The binder covers a mixed surface of exposed strands, neighbouring loops and a short helical stretch on an integron-associated effector binding protein domain-containing protein from Brevibacillus. In the starting minibinder, of 83 residues, this surface is met mainly by the first two strands and the first helix.

Target sequence: MEDIIVEPGIGIGPIKLGMTREEVKAHEQEWPLKYVTFLIQYEENKVSFIEVPIDTYNFSGGFSCFVYGIDVVHTKATQLAEKIDKISNYTRDDGAKWGDRYAFPEIGLGFWREVVLNEEDLETEKFKNLDPVIQEDRLRNQYFSTVFVMYPMV

Starting binder: MKKNYRLLIFRIEKGEDGEEQPPRIAAVRNFEVDLETLKKIARQMAEYRLDDEDLDVEEEDGTLRFSPDEKGDKIVITIKELD

Predicted complex (target, then binder):
Amino acid sequence: MEDIIVEPGIGIGPIKLGMTREEVKAHEQEWPLKYVTFLIQYEENKVSFIEVPIDTYNFSGGFSCFVYGIDVVHTKATQLAEKIDKISNYTRDDGAKWGDRYAFPEIGLGFWREVVLNEEDLETEKFKNLDPVIQEDRLRNQYFSTVFVMYPMV
Amino acid sequence: MKKNYRLLIFRIEKGEDGEEQPPRIAAVRNFEVDLETLKKIARQMAEYRLDDEDLDVEEEDGTLRFSPDEKGDKIVITIKELD
């Protein structure tokens, strides 16, 4: 199936802010909702927040996810945050200081990662002693876990 | 017996008040392994993500729930067999 397009402040793929639960349900049996779990919040029966996991294993056919033409699945978190900061500034809060959450309120976009991996962590004995399958899982912590959209704050 | 499995890995964070936040999907993984090996991988992932080797685990209906002895974040992993 094809790549997922993120539209800051508007939607992710076929799911848009302002849709009713019924309109969202109409998409559940088709790509991407049939295969990718969307976390959707509603306010007064209208979609107000959409979050999609982007830390996925590439399985048969593969797909990616793009915002402003940038591949958010295969761009490291630090590079991605700084590239988008040149378009619209992220909030310099504790999440950004820790590197796990970047919010771009003026365009209605954000990213989150569960655990942050720095390059120096790769040289630690703790990392080197992990089983290869766990090392591979840990390496994904250089990338974001999710992308989300919400209404912009002006 | 090897099968194709999909894991959805949820993280349940603790807020400043100690209240559990809604689960968020931290990762999705596919493995072609037997179930015993899959559960070992799931435990190792939870241990690393929580930085805790002494996790309690509860298993119900294809869901593994990993909790520290003390208060802290939890990891929930759902297992789905793929065709």

All structures and effects on binding here are computed, not measured, and may be mistaken. Each mutant carries substitutions in the incumbent, the best binder so far, and is discarded unless it takes that place.

## Mutant 1

Changing valine 28 to proline, arginine 29 to glutamate and arginine 49 to leucine is predicted to impair binding severely. No reliable complex emerges. Proline cannot donate a backbone hydrogen bond, which may break strand 2's link to target Asp55. The arginines' salt bridges to target Asp55, Glu114 and Asp137 also become impossible.

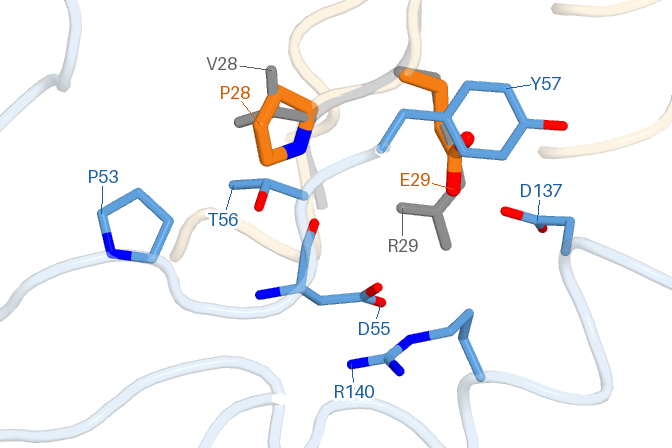
Valine 28 to proline and arginine 29 to glutamate, overlaid on the earlier pose near target Asp55 and Asp137, with old side chains gray, new ones orange and target residues blue. In every panel, a dashed line is a polar contact in that particular model; the discussion ignores those that don't recur across predictions.

## Mutant 2

Valine 28 to tyrosine with arginine 29 to isoleucine is predicted to diminish binding greatly, leaving the pose uncertain. Tyrosine may crowd valine's place against target Pro53 and Thr56, while isoleucine offers no charge to target Asp55 and Asp137.

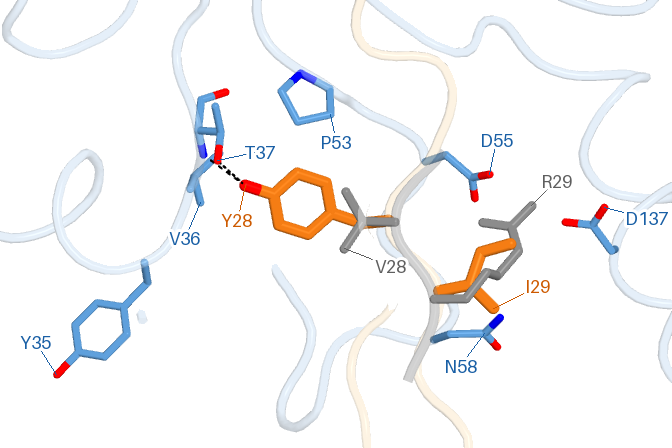
Valine 28 to tyrosine and arginine 29 to isoleucine, near target Pro53, Asp55 and Asp137.

## Mutant 3

Proline 22 to glutamate and leucine 82 to glutamate together are predicted to improve binding, giving a new incumbent. Neither loop position holds a steady contact before or after. Binder Arg6 gains a hydrogen bond to the backbone of target Tyr35, but the contacts leave the benefit largely unexplained.

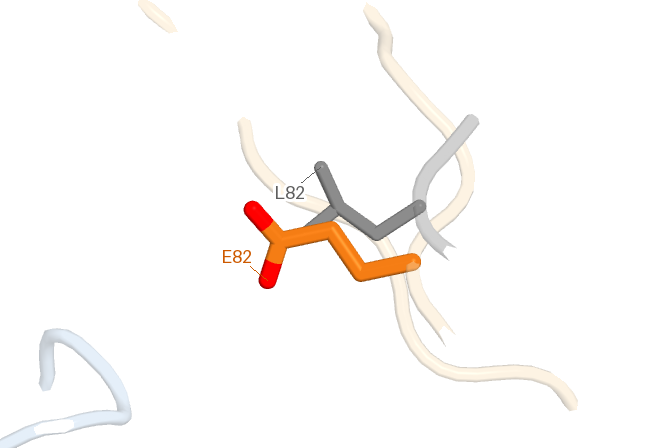
Leucine 82 to glutamate, with no target residue near enough to draw.

## Mutant 4

With alanine 26 to glutamine and methionine 45 to glutamine, predicted binding is sharply impaired. The binder finds no dependable position. Its Ala26 lies against target Glu114 and makes a backbone hydrogen bond with target Ser145, so glutamine may be too long there. Helix 1 also gives up the methionine resting on target Asp137.

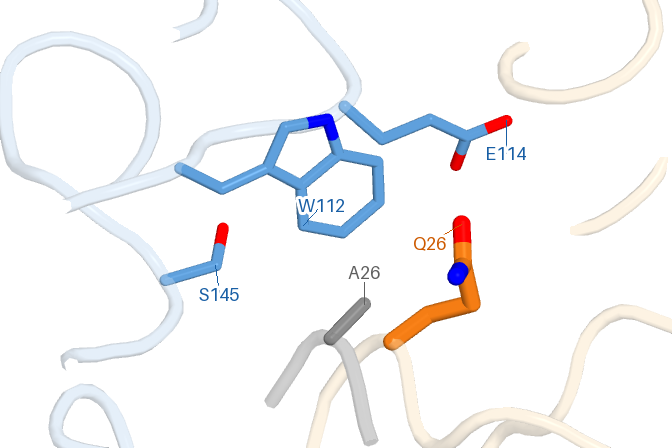
Alanine 26 to glutamine, beside target Trp112, Glu114 and Ser145.

## Mutant 5

Proline 23 to lysine, arginine 29 to methionine and asparagine 30 to glutamine are predicted to diminish binding drastically. The placement is again unresolved. Binder Pro23 only grazes target Leu39 and binder Asn30 has no stable partner, so suspicion falls on losing the charge that bridges target Asp55 and Asp137.

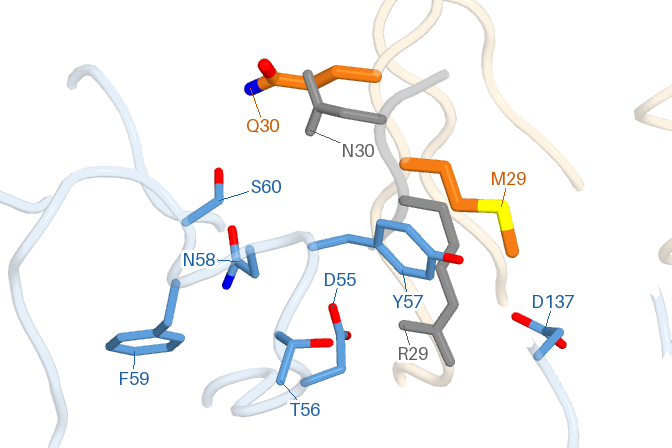
Arginine 29 to methionine and asparagine 30 to glutamine, near target Asp55, Phe59 and Asp137.

## Mutant 6

Arginine 11 to valine, asparagine 30 to phenylalanine and glutamine 44 to tryptophan are predicted to impair binding heavily. Phenylalanine reaches target Tyr57, and tryptophan lies on target Asp131 and Ile134, but the hydrogen bond to Asp131 goes. Valine forfeits strand 1's salt bridge to target Glu114, and strand 2 loses its hydrogen bonds to the target Asp55 backbone. The added aromatic contact apparently cannot compensate.

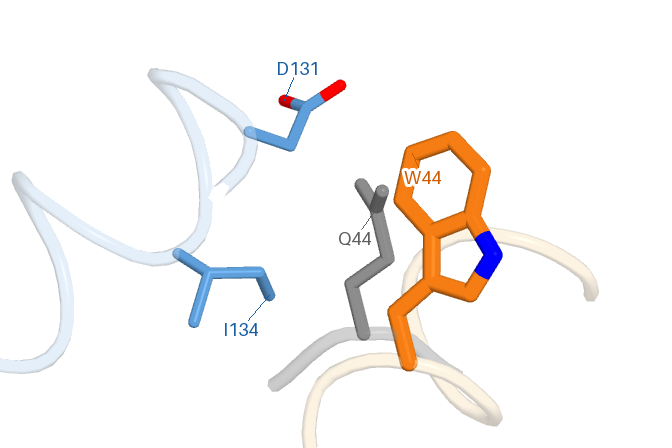
Glutamine 44 to tryptophan, beside target Asp131 and Ile134.

## Mutant 7

Isoleucine 25 to glutamine, alanine 26 to threonine and lysine 74 to serine are predicted to boost binding, and this mutant becomes the incumbent. Glutamine keeps isoleucine's contact with target Thr37 and Pro53 while adding hydrogen bonds to Thr37. Threonine fits against target Trp112 and hydrogen bonds to target Glu114, replacing the backbone bond with target Ser145. Position 74 stays clear of the interface, so strand 2's combination of packing and polar bonds is the likely source.

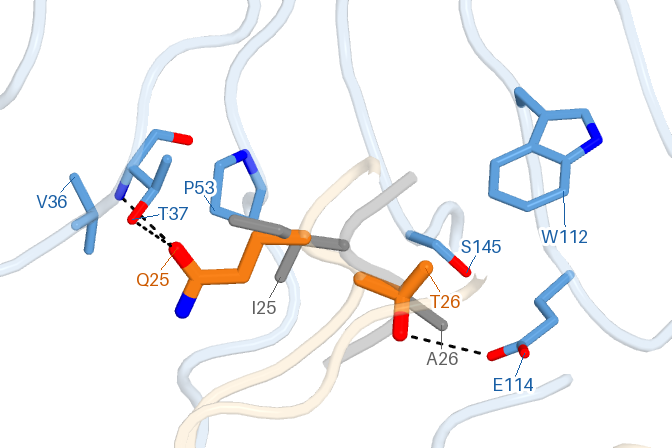
Isoleucine 25 to glutamine and alanine 26 to threonine, among target Thr37, Pro53, Trp112 and Glu114.

## Mutant 8

A large drop in predicted binding follows threonine 26 to leucine, asparagine 30 to serine and phenylalanine 31 to valine. Leucine still meets target Trp112 and Glu114 but has no hydroxyl to bond with the glutamate. Serine loses the incumbent's contact with target Phe59 and backbone bond with target Asn58, while valine still reaches target Val133.

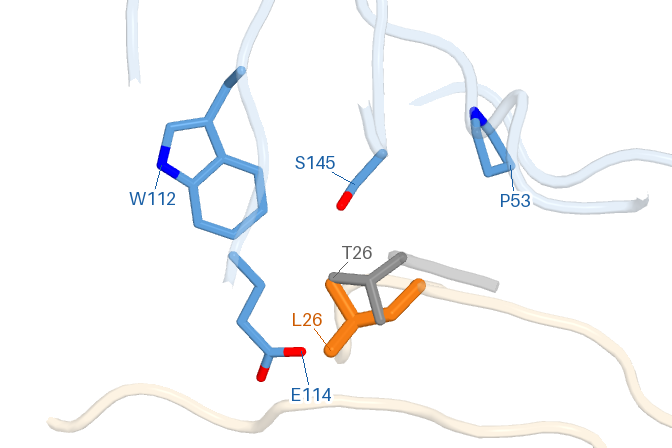
Threonine 26 to leucine, beside target Trp112 and Glu114.

## Mutant 9

Arginine 11 to tyrosine, arginine 24 to tyrosine and arginine 49 to leucine are predicted to diminish binding severely. No trustworthy pose remains, plausibly because uncharged side chains cannot replace the salt bridges to target Glu51, Glu114 and Asp137.

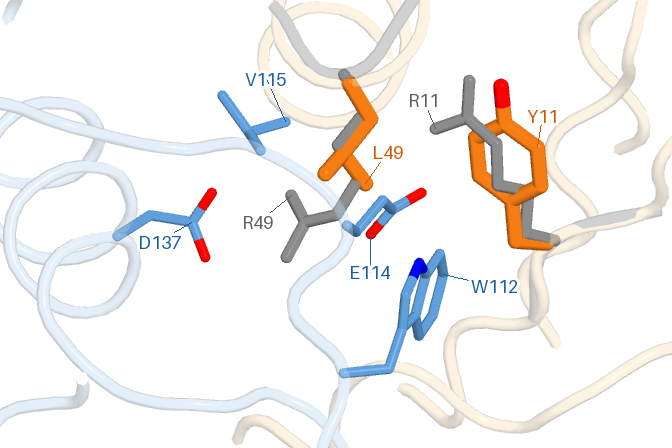
Arginine 49 to leucine and arginine 11 to tyrosine, overlaid on the earlier pose near target Trp112, Glu114 and Asp137.

## Mutant 10

Combining glutamine 25 to glutamate, threonine 26 to serine and arginine 29 to methionine is predicted to impair binding greatly. The complex cannot be placed with confidence. Glutamate lacks the amide that can donate a hydrogen bond to the backbone of target Thr37, serine offers less surface to target Trp112, and methionine cannot pair with the target's aspartates.

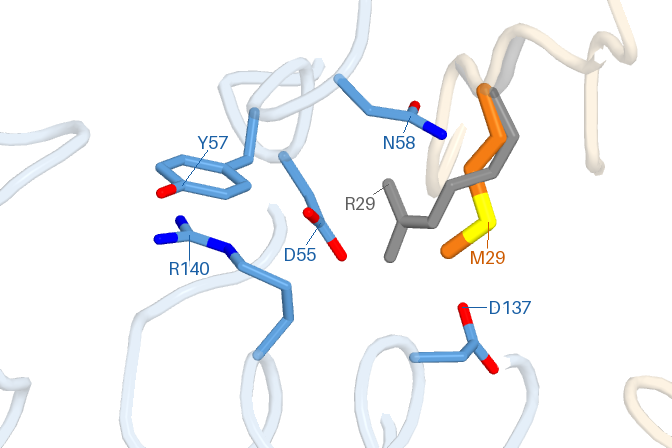
Arginine 29 to methionine, overlaid on the earlier pose near target Asp55 and Asp137.

## Mutant 11

Arginine 11 to lysine, arginine 24 to tyrosine and glutamine 25 to aspartate are predicted to diminish binding sharply. Lysine, though positive, scarcely reaches target Glu114. Tyrosine keeps contact with target Trp112 but drops the salt bridge to target Glu51, and the shorter aspartate loses the hydrogen bonds to target Thr37. Reach seems to matter alongside charge.

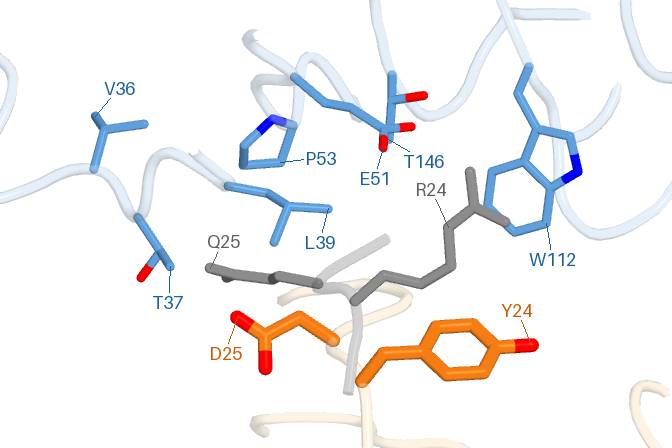
Glutamine 25 to aspartate and arginine 24 to tyrosine, near target Thr37, Glu51 and Trp112.

## Mutant 12

Phenylalanine 10 to glutamate, arginine 29 to tyrosine and isoleucine 41 to tyrosine are predicted to impair binding. Strand 1 loses its contact with target Thr37. Binder Tyr29 gives up the salt bridges, though it hydrogen bonds to target Asp137 and lies against target Tyr57 and Arg140, perhaps softening the loss. Binder Tyr41 covers target Val133 and Ile134.

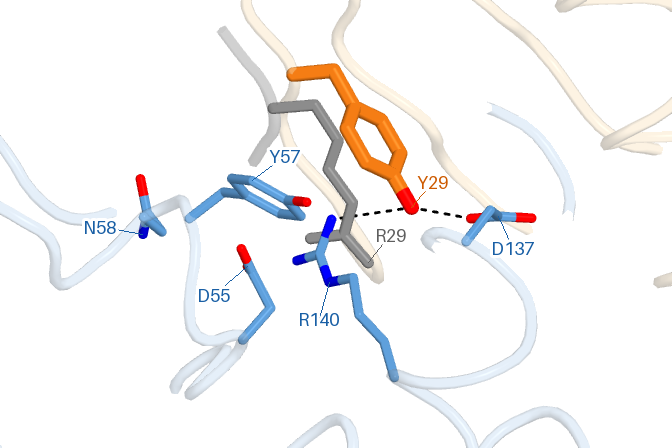
Arginine 29 to tyrosine, among target Asp55, Tyr57, Asp137 and Arg140.

## Mutant 13

Predicted binding is greatly diminished by alanine 27 to glutamine, arginine 29 to proline and phenylalanine 31 to aspartate. The model settles on no clear pose. Glutamine may crowd target Asp55, proline removes a charge and could distort strand 2, and aspartate is a poor partner for nonpolar target Val133.

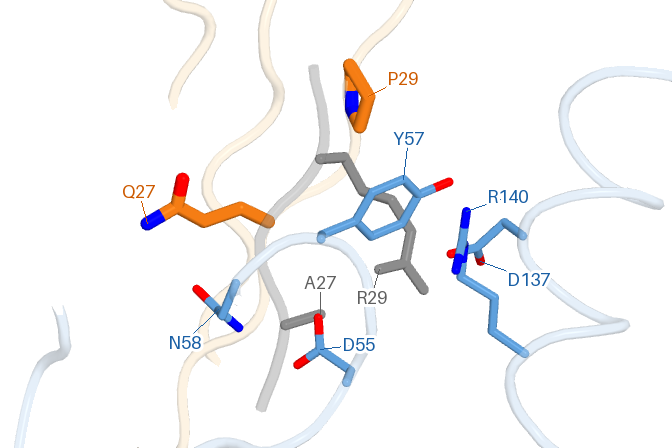
Arginine 29 to proline and alanine 27 to glutamine, near target Asp55 and Asp137.

## Mutant 14

Arginine 6 to asparagine, leucine 8 to phenylalanine and phenylalanine 31 to isoleucine are predicted to improve binding, so the incumbent changes. Where leucine only brushes target Tyr35, phenylalanine rests on target Phe59, an aromatic pairing that may help. Asparagine retains contact with target Phe59, and isoleucine with target Val133. Binder Glu82 gains a hydrogen bond to target Ser60, while binder Asn30 loses its contacts.

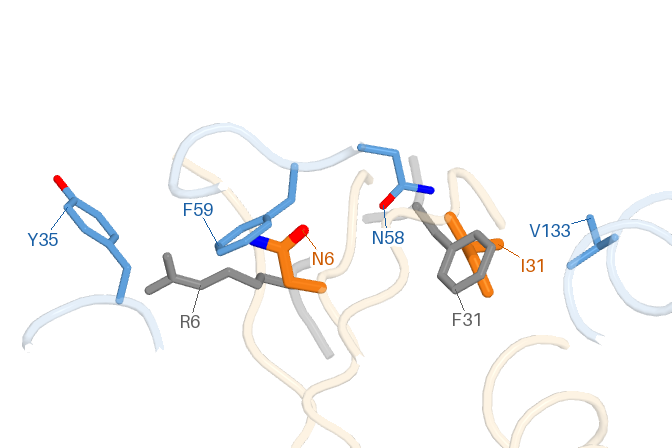
Arginine 6 to asparagine and phenylalanine 31 to isoleucine, near target Phe59 and Val133.

## Mutant 15

Phenylalanine 8 to leucine, isoleucine 41 to phenylalanine and arginine 49 to lysine leave predicted binding essentially unchanged, and the incumbent stays. Leucine trades target Phe59 for target Tyr35, and phenylalanine adds contact with target Asp131. Lysine keeps the salt bridge to target Glu114 but not to target Asp137. These changes may be harmless or may offset each other.

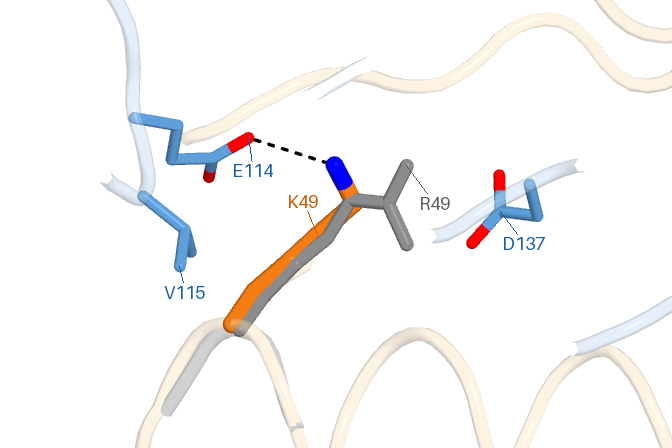
Arginine 49 to lysine, near target Glu114 and Asp137.

## Mutant 16

Arginine 24 to glycine with glutamate 82 to aspartate is predicted to diminish binding. Glycine has no side chain to pair with target Glu51 or lie on target Trp112. Aspartate loses the hydrogen bond to target Ser60, probably because it is shorter.

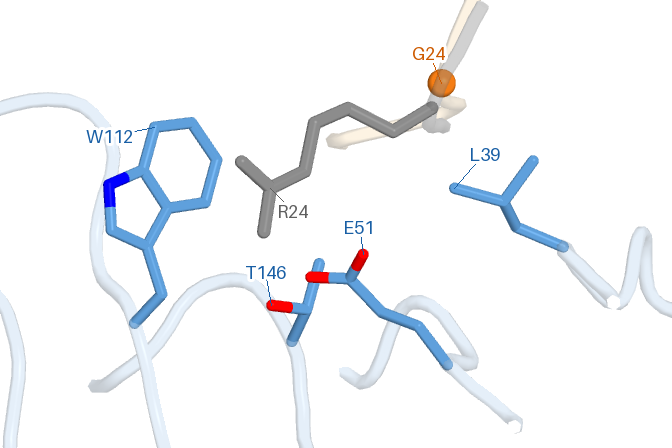
Arginine 24 to glycine, near target Glu51 and Trp112.

## Mutant 17

Arginine 11 to lysine, arginine 29 to histidine and tyrosine 48 to methionine are predicted to impair binding severely. Lysine touches target Trp112 and Glu114 without forming a salt bridge, and histidine replaces the salt bridges to target Asp55 and Asp137 with a hydrogen bond to the latter. Methionine stays on target Arg138 but exchanges target Val115 for target Leu130. The lost ion pairs are a plausible cause.

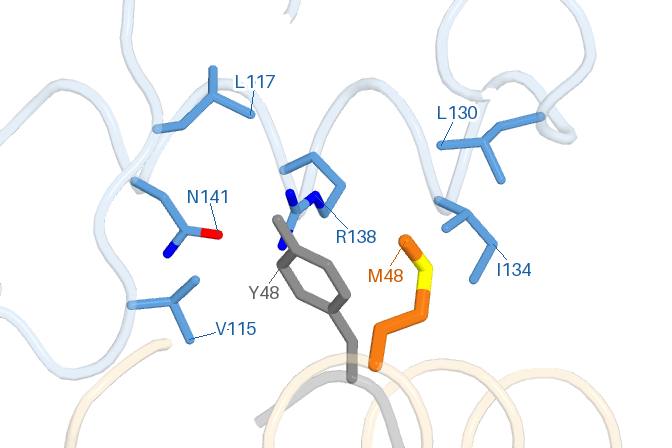
Tyrosine 48 to methionine, among target Val115, Leu130 and Arg138.

## The design and its target

Mutant 14 is the best design, carrying its own substitutions and those of mutants 3 and 7. It is predicted to bind far better than the start, with a confidently modelled interface.

Final binder: MKKNYNLFIFRIEKGEDGEEQEPRQTAVRNIEVDLETLKKIARQMAEYRLDDEDLDVEEEDGTLRFSPDEKGDSIVITIKEED

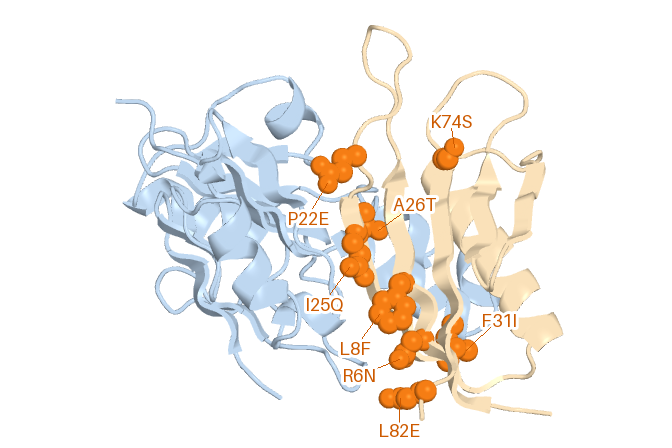
The final complex, with the target pale blue, the binder pale orange and side chains that differ from the start as orange spheres.

Because substitutions always come in groups, preferences at single positions are inferences. The predictions chiefly favor long, positive side chains facing the target's acids: binder Arg11 at Glu114, Arg24 at Glu51, Arg29 at Asp55 and Asp137, and Arg49 at Glu114 and Asp137. Every mutant that replaces binder Arg11, Arg24 or Arg29 fares worse, while lysine appears tolerable at position 49.

Along strand 2, they favor glutamine at 25 for target Thr37, threonine at 26 for target Trp112 and Glu114, and compact alanine and valine at 27 and 28, preserving the backbone bond with target Asp55. Nonpolar residues complete the modelled interface: binder Phe8 on target Phe59, Phe10 on Thr37, Ile31 and Ile41 on Val133, and Tyr48 on Val115 and Arg138. The predictions argue against proline or acidic residues within the contacting stretch of strand 2, larger side chains at positions 26 to 28, and trading salt bridges for hydrophobic bulk.